# Mutating a helical minibinder against a peptidase A31

Exposed leucines on a protein surface invite a nonpolar partner, but when acidic and basic side chains lie among them, covering the surface can cost those charges their water. This was the problem posed by a site on peptidase A31, a hydrogen uptake protein from Candidatus Omnitrophota. All structures and binding effects here were computed, and none was measured.

Target sequence: MKKILITGIGSILRGDDGIGSRVIDELRKEVLPEGIRLYAGDVSGLDLLKLFPDYDRVIVIDAADMNAPAGMIKVFDSRDIRKAEFSDCLSTHGMTLLQTLTLAEQLELKCEITIVGIQPEDISYRLSVTDTLEQIIPKAVKIIKDFVLTRLV

Starting binder, 89 residues: MTVAEEIRERYRVSLKVKSEKNPEARRELKEAVEDLARGAGELADKGREMYRKGGRSARDAIRDYLFREWDRLNEAFARRIKRIEKKYA

A model of the two together, with the target as the first chain:
């Protein structure tokens, strides 16, 4: 039976950088299949490294500057991040995510990694996400639920 | 949930309740989070340097070092958050 972690990364102190935590809060209200774990704390790359051995797949929700309209959602395989197509699009925490993925490879930690990137509008120091990103949360929840339903065996 | 996860969840709740009405509490929480993030980055850099020197044969030592030191940073962070919450209760 596959074990899947869905987690937000980024700081709830920096506006839309907290979007992952907000999506997790809404996912907690949903009925989800067995084997799905949710974690909404301010997760760093080192937390992810510690968690990878416990899961078949980790889905990381992250604010990412994709040079796209605010609220755009894109799903990435971790291999796309290492191919440099995505490296310039990552948030301020994205540098630590890339470092994390590099260390995971070097340490030969086996885990399928999926990034759900969400284009932020405002990552200044504020305690809430923008109204723009609040409005896209239902779409993000649907995309993630659909993704996990197709990956559970 | 681990102790670290519980403390981070409490941090989110404390932020919602205390920080909007208390700028000094928000400032201290921001500093604590920034210090933890800096520590994580330094540990990641150290792990990569250890791998550069020892390669695959150092994997277990690197993993044990990183996770031990990260646990220590998280414990210090947890104590700092508890002090902030008590100070501004």

In the starting model, binder helix 1 lay near target Ile12, Asp25 and Tyr39, while helices 2 and 3 covered a leucine-rich helical surface bordered by target Asp47, Lys50 and Glu108. Each mutant was made from the baseline, meaning the best design so far, and compared with it.

## Mutant 1: L29A, D71V

The flag on L29A with D71V was a large predicted affinity loss. Binder Leu29, in helix 2, had only grazed target Leu13, whereas Asp71, in helix 3, had formed a salt bridge with target Lys50. Valine cannot pair with a lysine's charge, which may have mattered more than the trimmed leucine. The mutant could not be placed reliably on the target, and the baseline stayed.

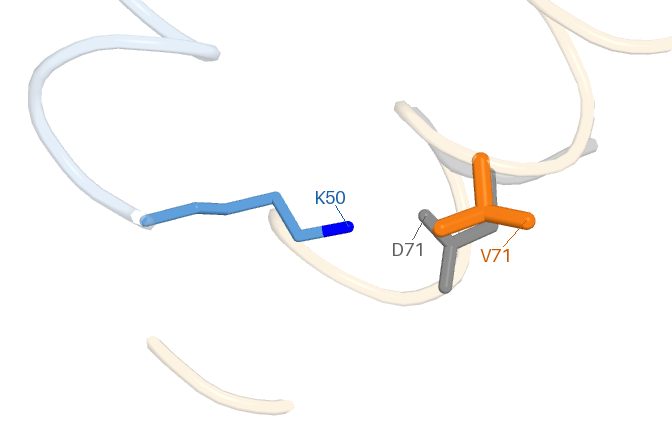
D71V near target Lys50, overlaid on the baseline pose, with the old side chain gray, the new one orange and target residues blue. Dashes in these pictures mark polar contacts in a single prediction; a bond that most other predictions lack is treated as absent in the text.

## Mutant 2: E34Q, A40V, R59F

The computed effect of E34Q, A40V and R59F on affinity was strongly detrimental. In binder helix 2, Glu34 had hydrogen-bonded to target Tyr125, and Ala40 had brushed target Ser44 and Leu46. Arg59, in helix 3, had rested against target Leu107 and formed a salt bridge with Glu108. Phenylalanine could offer nonpolar surface but no countercharge. With no trustworthy complex, this explanation remained tentative, and the mutations were dropped.

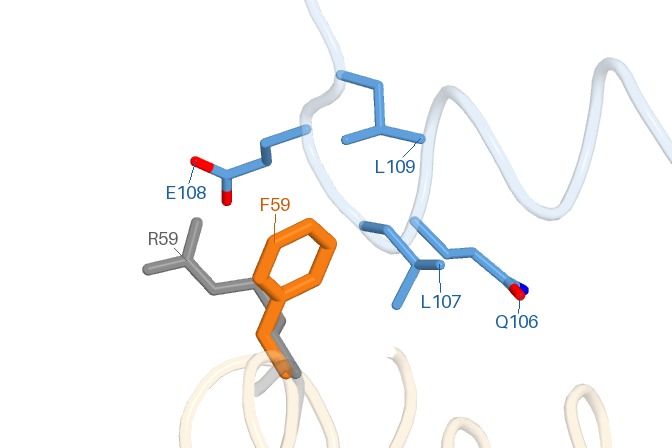
R59F overlaid on the baseline pose, beside target Gln106, Leu107, Glu108 and Leu109.

## Mutant 3: K30L, R59F, R63W

When K30L, R59F and R63W were introduced, the prediction was much looser binding. Binder Lys30, in helix 2, had leaned on target Tyr125, and Arg63, in helix 3, had just reached target Leu107. Three flexible cations became hydrophobic residues, and the binding mode became uncertain. Losing the partner of target Glu108 was again a possible cause, though it was not tested alone. The baseline was kept.

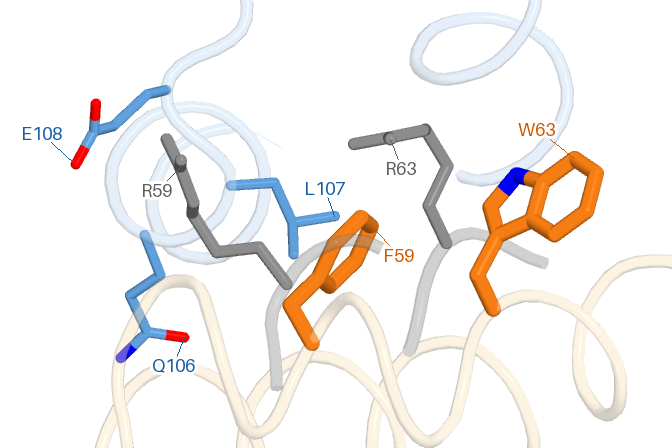
R59F and R63W overlaid on the baseline pose, near target Gln106, Leu107 and Glu108.

## Mutant 4: E5D, F67M

Put simply, E5D and F67M were predicted to make the binder stick less tightly. Its Glu5, in helix 1, had lain against target Tyr39, and its Phe67, in helix 3, against target Leu49 and Lys50. Aspartate has less reach, and methionine lacks a broad, rigid face, so either could have thinned the packing. No dependable pose emerged to check this, and neither was retained.

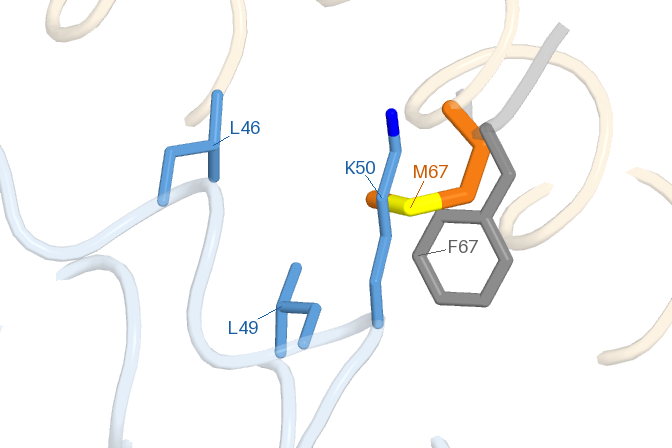
F67M beside target Leu46, Leu49 and Lys50.

## Mutant 5: E20R, W70I

E20R with W70I was flagged for a possible affinity gain in the model. Binder position 20, in a loop, only skimmed target Leu127 with either side chain. In helix 3, Trp70 had covered target Ser44, Leu46 and Asp47 and hydrogen-bonded to Asp47. Ile70 gave up that bond and Ser44 but added target Leu49 and Lys50, a reasonable setting for an aliphatic group.

Elsewhere, binder Lys16 gained a salt bridge to target Asp25, and binder Leu36 and Leu66 reached target Val43 and Leu103, respectively. Binder Arg12 left target Ile12, and binder Arg48 left target Gln99. The benefit may have come from this wider resettling. The mutant became the baseline.

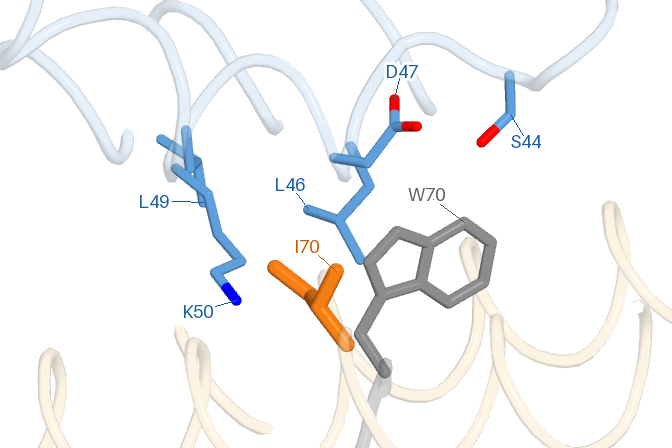
W70I among target Ser44, Leu46, Asp47, Leu49 and Lys50.

## Mutant 6: L29M, R63I

For L29M and R63I, the predicted effect on affinity was sharply negative. Both binder positions were peripheral: Leu29 had glanced off target Leu13, and Arg63 off target Leu107 and Leu109. Such light contacts did not explain why the model lost its clear binding mode. The baseline was unchanged.

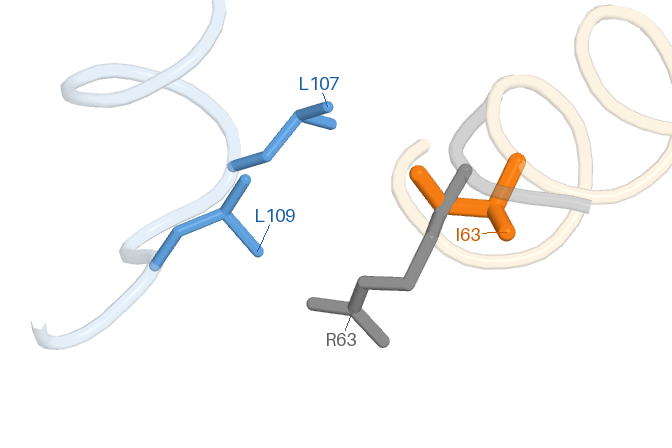
R63I overlaid on the baseline pose, near target Leu107 and Leu109.

## Mutant 7: K16V, L66Q

Introducing K16V and L66Q gave far looser computed binding. Binder Lys16, in helix 1, had lain along target Ile12 while pairing with Asp25, and valine has neither its length nor its charge. In helix 3, glutamine put a polar amide where Leu66 had met target Leu103. Either mismatch could have contributed, but the pose was too uncertain to tell. Both were discarded.

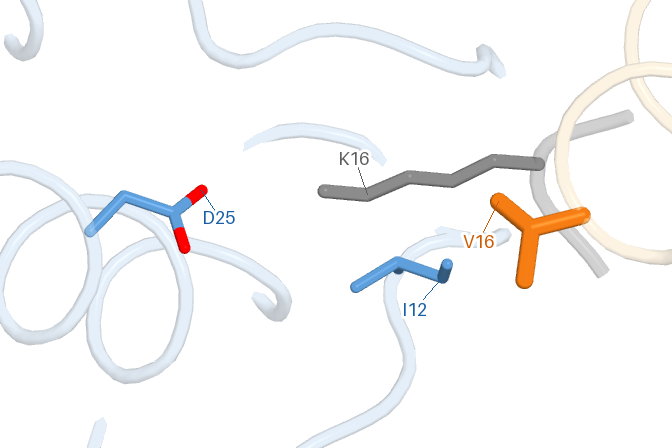
K16V overlaid on the baseline pose, beside target Ile12 and Asp25.

## Mutant 8: E34L, A40P

In short, E34L and A40P were expected to make the binder hold on far less tightly. In this baseline, binder Glu34 had no persistent partner, while Ala40 sat against target Leu46. Proline lacks the backbone NH needed for helical hydrogen bonding, so it may have distorted helix 2 at the interface. No reliable complex was obtained, and the baseline stood.

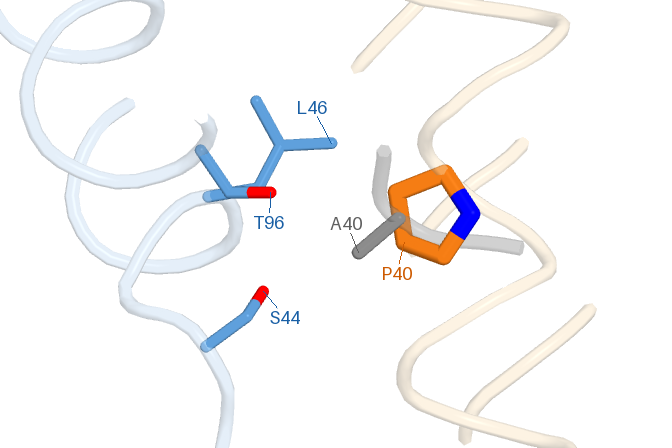
A40P overlaid on the baseline pose, near target Ser44, Leu46 and Thr96.

## Mutant 9: G41S, D71K

G41S with D71K drew a flag for a large modelled affinity loss. Binder Gly41, in helix 2, had been in faint contact with target Thr96 and Gln99, and serine added only a small polar group. D71K replaced the partner of target Lys50 with a like charge. Repulsion was a plausible cause, although the mutant's placement was unresolved. The pair was set aside.

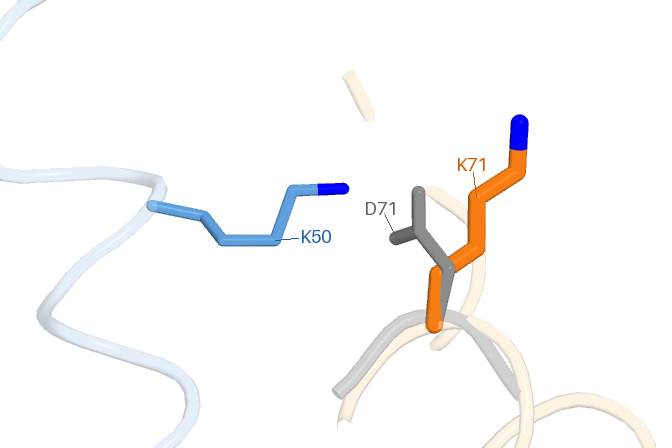
D71K overlaid on the baseline pose, facing target Lys50.

## Mutant 10: E34Q, R63K, L66E

The predicted effect of E34Q, R63K and L66E was to lower affinity greatly. The first two were conservative changes at binder positions with little or no target contact. L66E brought a carboxylate to the spot beside target Leu103, where shedding water would be costly. As with L66Q, the pose became unreliable, hinting that position 66 needed to be nonpolar. Nothing was carried forward.

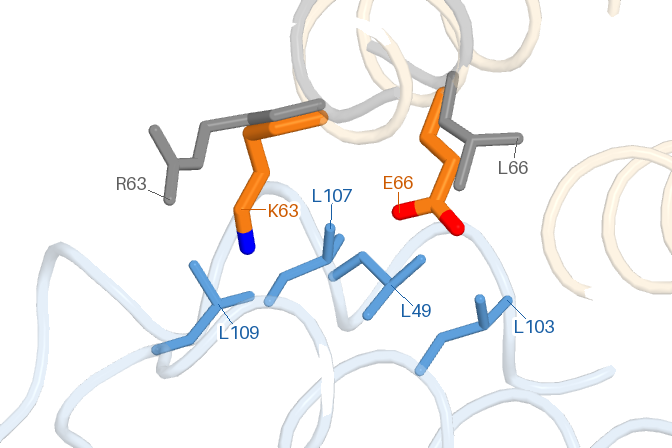
R63K and L66E overlaid on the baseline pose, with target Leu49, Leu103, Leu107 and Leu109.

## Mutant 11: K30F, I70M

With K30F and I70M introduced, the model anticipated much looser binding. Binder Lys30 had rested on target Tyr125, and Ile70 on target Leu46, Asp47, Leu49 and Lys50. Both replacements could in principle pack there, so the old contacts offered no clear explanation, and the new ones could not be assigned. The baseline remained.

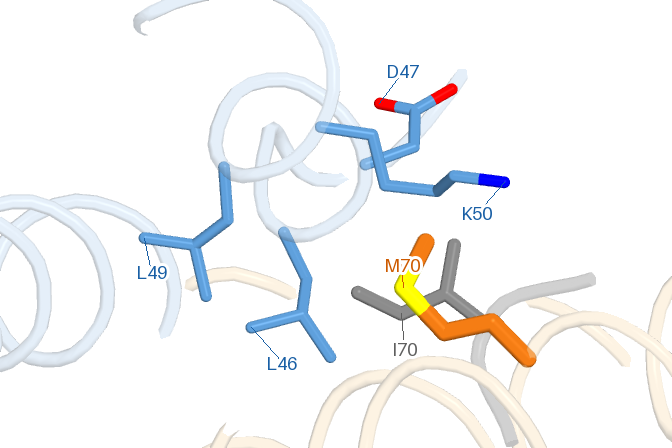
I70M overlaid on the baseline pose, among target Leu46, Asp47, Leu49 and Lys50.

## Mutant 12: Y11F, S19T

Simply put, Y11F and S19T left the binder predicted to stick less well. Both lay in helix 1. Neither tyrosine nor phenylalanine at binder position 11 engaged the target consistently. Ser19 had touched target Leu127, but Thr19 did not, perhaps because its branched side chain fitted differently. Binder Arg48 regained contact with target Gln99, yet the mutant was not kept.

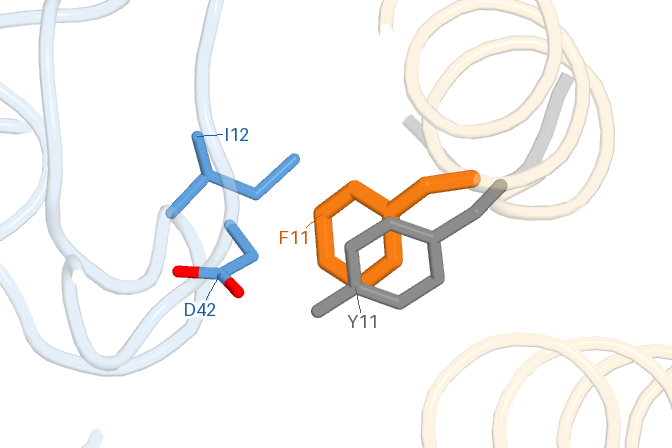
Y11F near target Ile12 and Asp42.

## Mutant 13: G41S, R48I

The flag on G41S with R48I was a predicted affinity gain. Where glycine had only brushed the target, binder Ser41 hydrogen-bonded to target Gln99, with backbone participation as well. Further along helix 2, Ile48 kept the arginine's contacts with target Thr102 and Leu103 and added Gln99, plausibly suiting this largely uncharged patch. Binder Ala44 also met target Leu46.

The two mutations were not separated, but the result pointed toward D71K as the likelier liability in mutant 9. This mutant became the baseline.

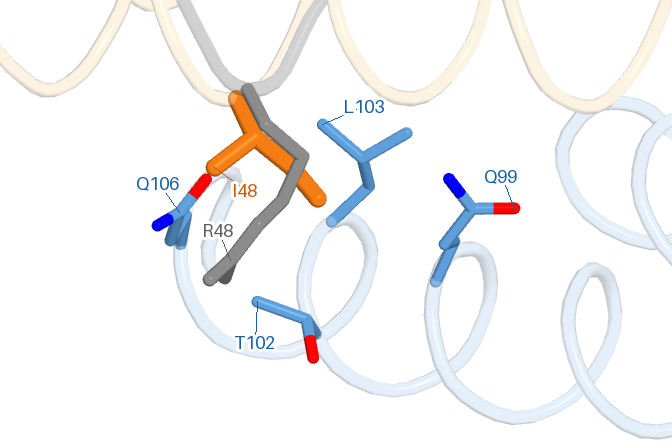
R48I beside target Gln99, Thr102, Leu103 and Gln106.

## Mutant 14: S41D, Y51R

The modelled effect of S41D and Y51R on affinity was severely detrimental. Aspartate replaced the binder hydroxyl near target Gln99 with a charge that cannot donate a side-chain hydrogen bond. Arginine removed the helix 2 ring that had lain against target Gln106. Both charges may have been poorly accommodated, though no credible pose was available to confirm it. The baseline held.

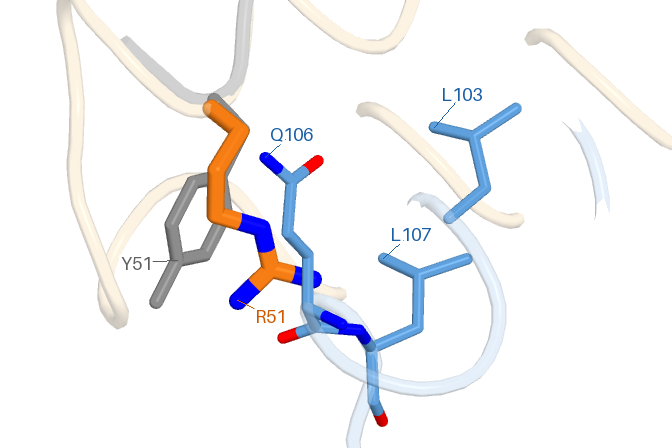
Y51R overlaid on the baseline pose, near target Leu103, Gln106 and Leu107.

## Mutant 15: Y11R, A25F, I70W

Once Y11R, A25F and I70W were introduced, the prediction was tighter binding. Unlike the unengaged tyrosine, binder Arg11 formed a salt bridge with target Asp25, hydrogen-bonded to target Ser21 and rested on target Ala40. Position 25, in binder helix 2, stayed off the interface. Trp70 traded target Leu49 and Lys50 for Ser44 and restored the hydrogen bond to Asp47.

The binder also moved on the target. Its Val3 settled against target Asp47, Lys50 and Leu51, while binder Glu5, Glu9 and Arg12 lost their respective links to target Tyr39, Arg28 and Ser21. Arg11 may have anchored this arrangement, but the credit could not be divided. All three mutations entered the baseline.

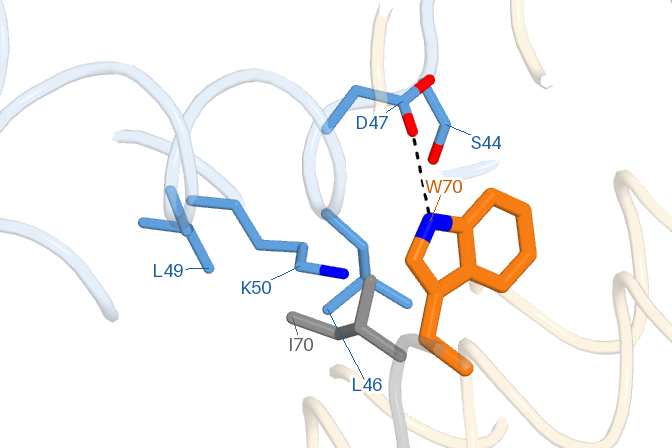
I70W among target Ser44, Leu46, Asp47, Leu49 and Lys50.

## Mutant 16: R10M, K18R, R59M

Put plainly, R10M, K18R and R59M were computed to weaken the binder's grip greatly. In helix 1, Arg10 had paired with target Asp47 and hydrogen-bonded to the backbone of target Asp42. Lys18 had contacted target Ile12, Leu13 and Leu127, hydrogen-bonding to the Leu127 backbone. Neither replacement held a lasting contact, even though Arg18 kept the charge. Binder Met59 still lay against target Leu107 and Glu108 but lost the salt bridge, suggesting that packing alone was insufficient. The baseline was retained.

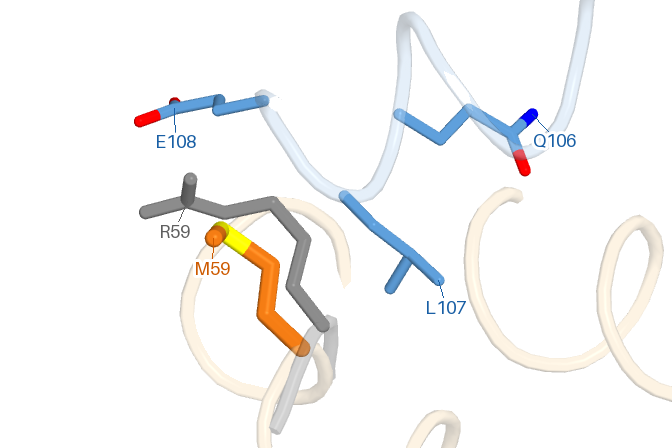
R59M beside target Gln106, Leu107 and Glu108.

## Mutant 17: R11Y, K18M

R11Y with K18M was flagged for a predicted affinity loss. Binder Tyr11 touched target Asp42 but gave up the arginine's links to target Ser21, Asp25 and Ala40. Met18 kept only its packing against target Leu127, having no amino group to offer the backbone. Binder Ser41 and Leu66 also lost target Gly94 and Leu46, respectively. Weaker polar anchoring of helix 1 was the likely reason, and the baseline stayed.

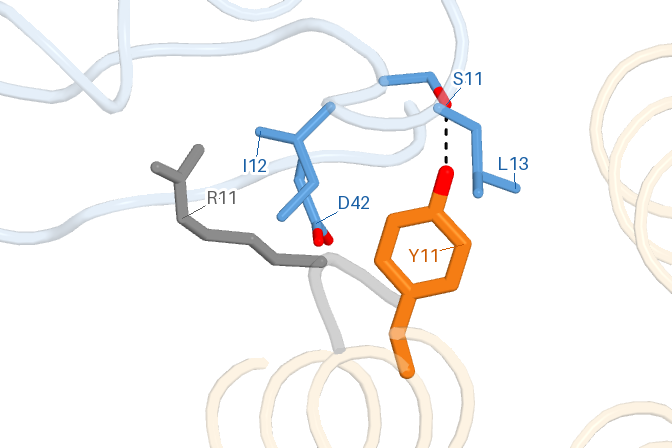
R11Y with the old binder overlaid on the new pose, near target Ser11, Ile12, Leu13 and Asp42.

## The final design

Mutant 15 was the best overall, with a confidently modelled interface and far better predicted binding than the start. It carried Y11R, E20R, A25F, G41S and R48I, with position 70 back at tryptophan.

Final sequence: MTVAEEIRERRRVSLKVKSRKNPEFRRELKEAVEDLARGASELADKGIEMYRKGGRSARDAIRDYLFREWDRLNEAFARRIKRIEKKYA

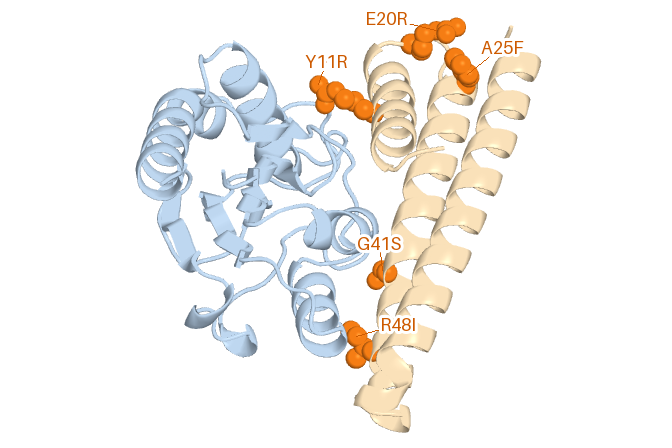
The final complex, with the target pale blue, the binder pale orange and side chains that differ from the start as orange spheres.

## What the predictions favored

Because mutations always came in groups, these preferences were inferences. The predictions favored a nonpolar center, with binder Leu43, Ile48, Ile62, Leu66 and Phe67 covering target Leu46, Leu49, Leu103 and Leu107, and binder Tyr51 against target Gln106. Tryptophan and isoleucine at position 70 each appeared in an improved design. Target Gln99 was well served by a small, neutral hydrogen-bonding residue at binder position 41.

Around that center, the models favored complementary charges: binder Arg10 for target Asp47, Arg11 for Asp25, Arg59 for Glu108 and Asp71 for Lys50. Binder Lys18 combined nonpolar contact around target Ile12 and Leu13 with a hydrogen bond to the Leu127 backbone.

The changes to avoid, by these predictions, were neutralizing or reversing those charges, putting polar groups at binder position 66, adding charge at 41 and 51 together, and placing proline within an interface helix.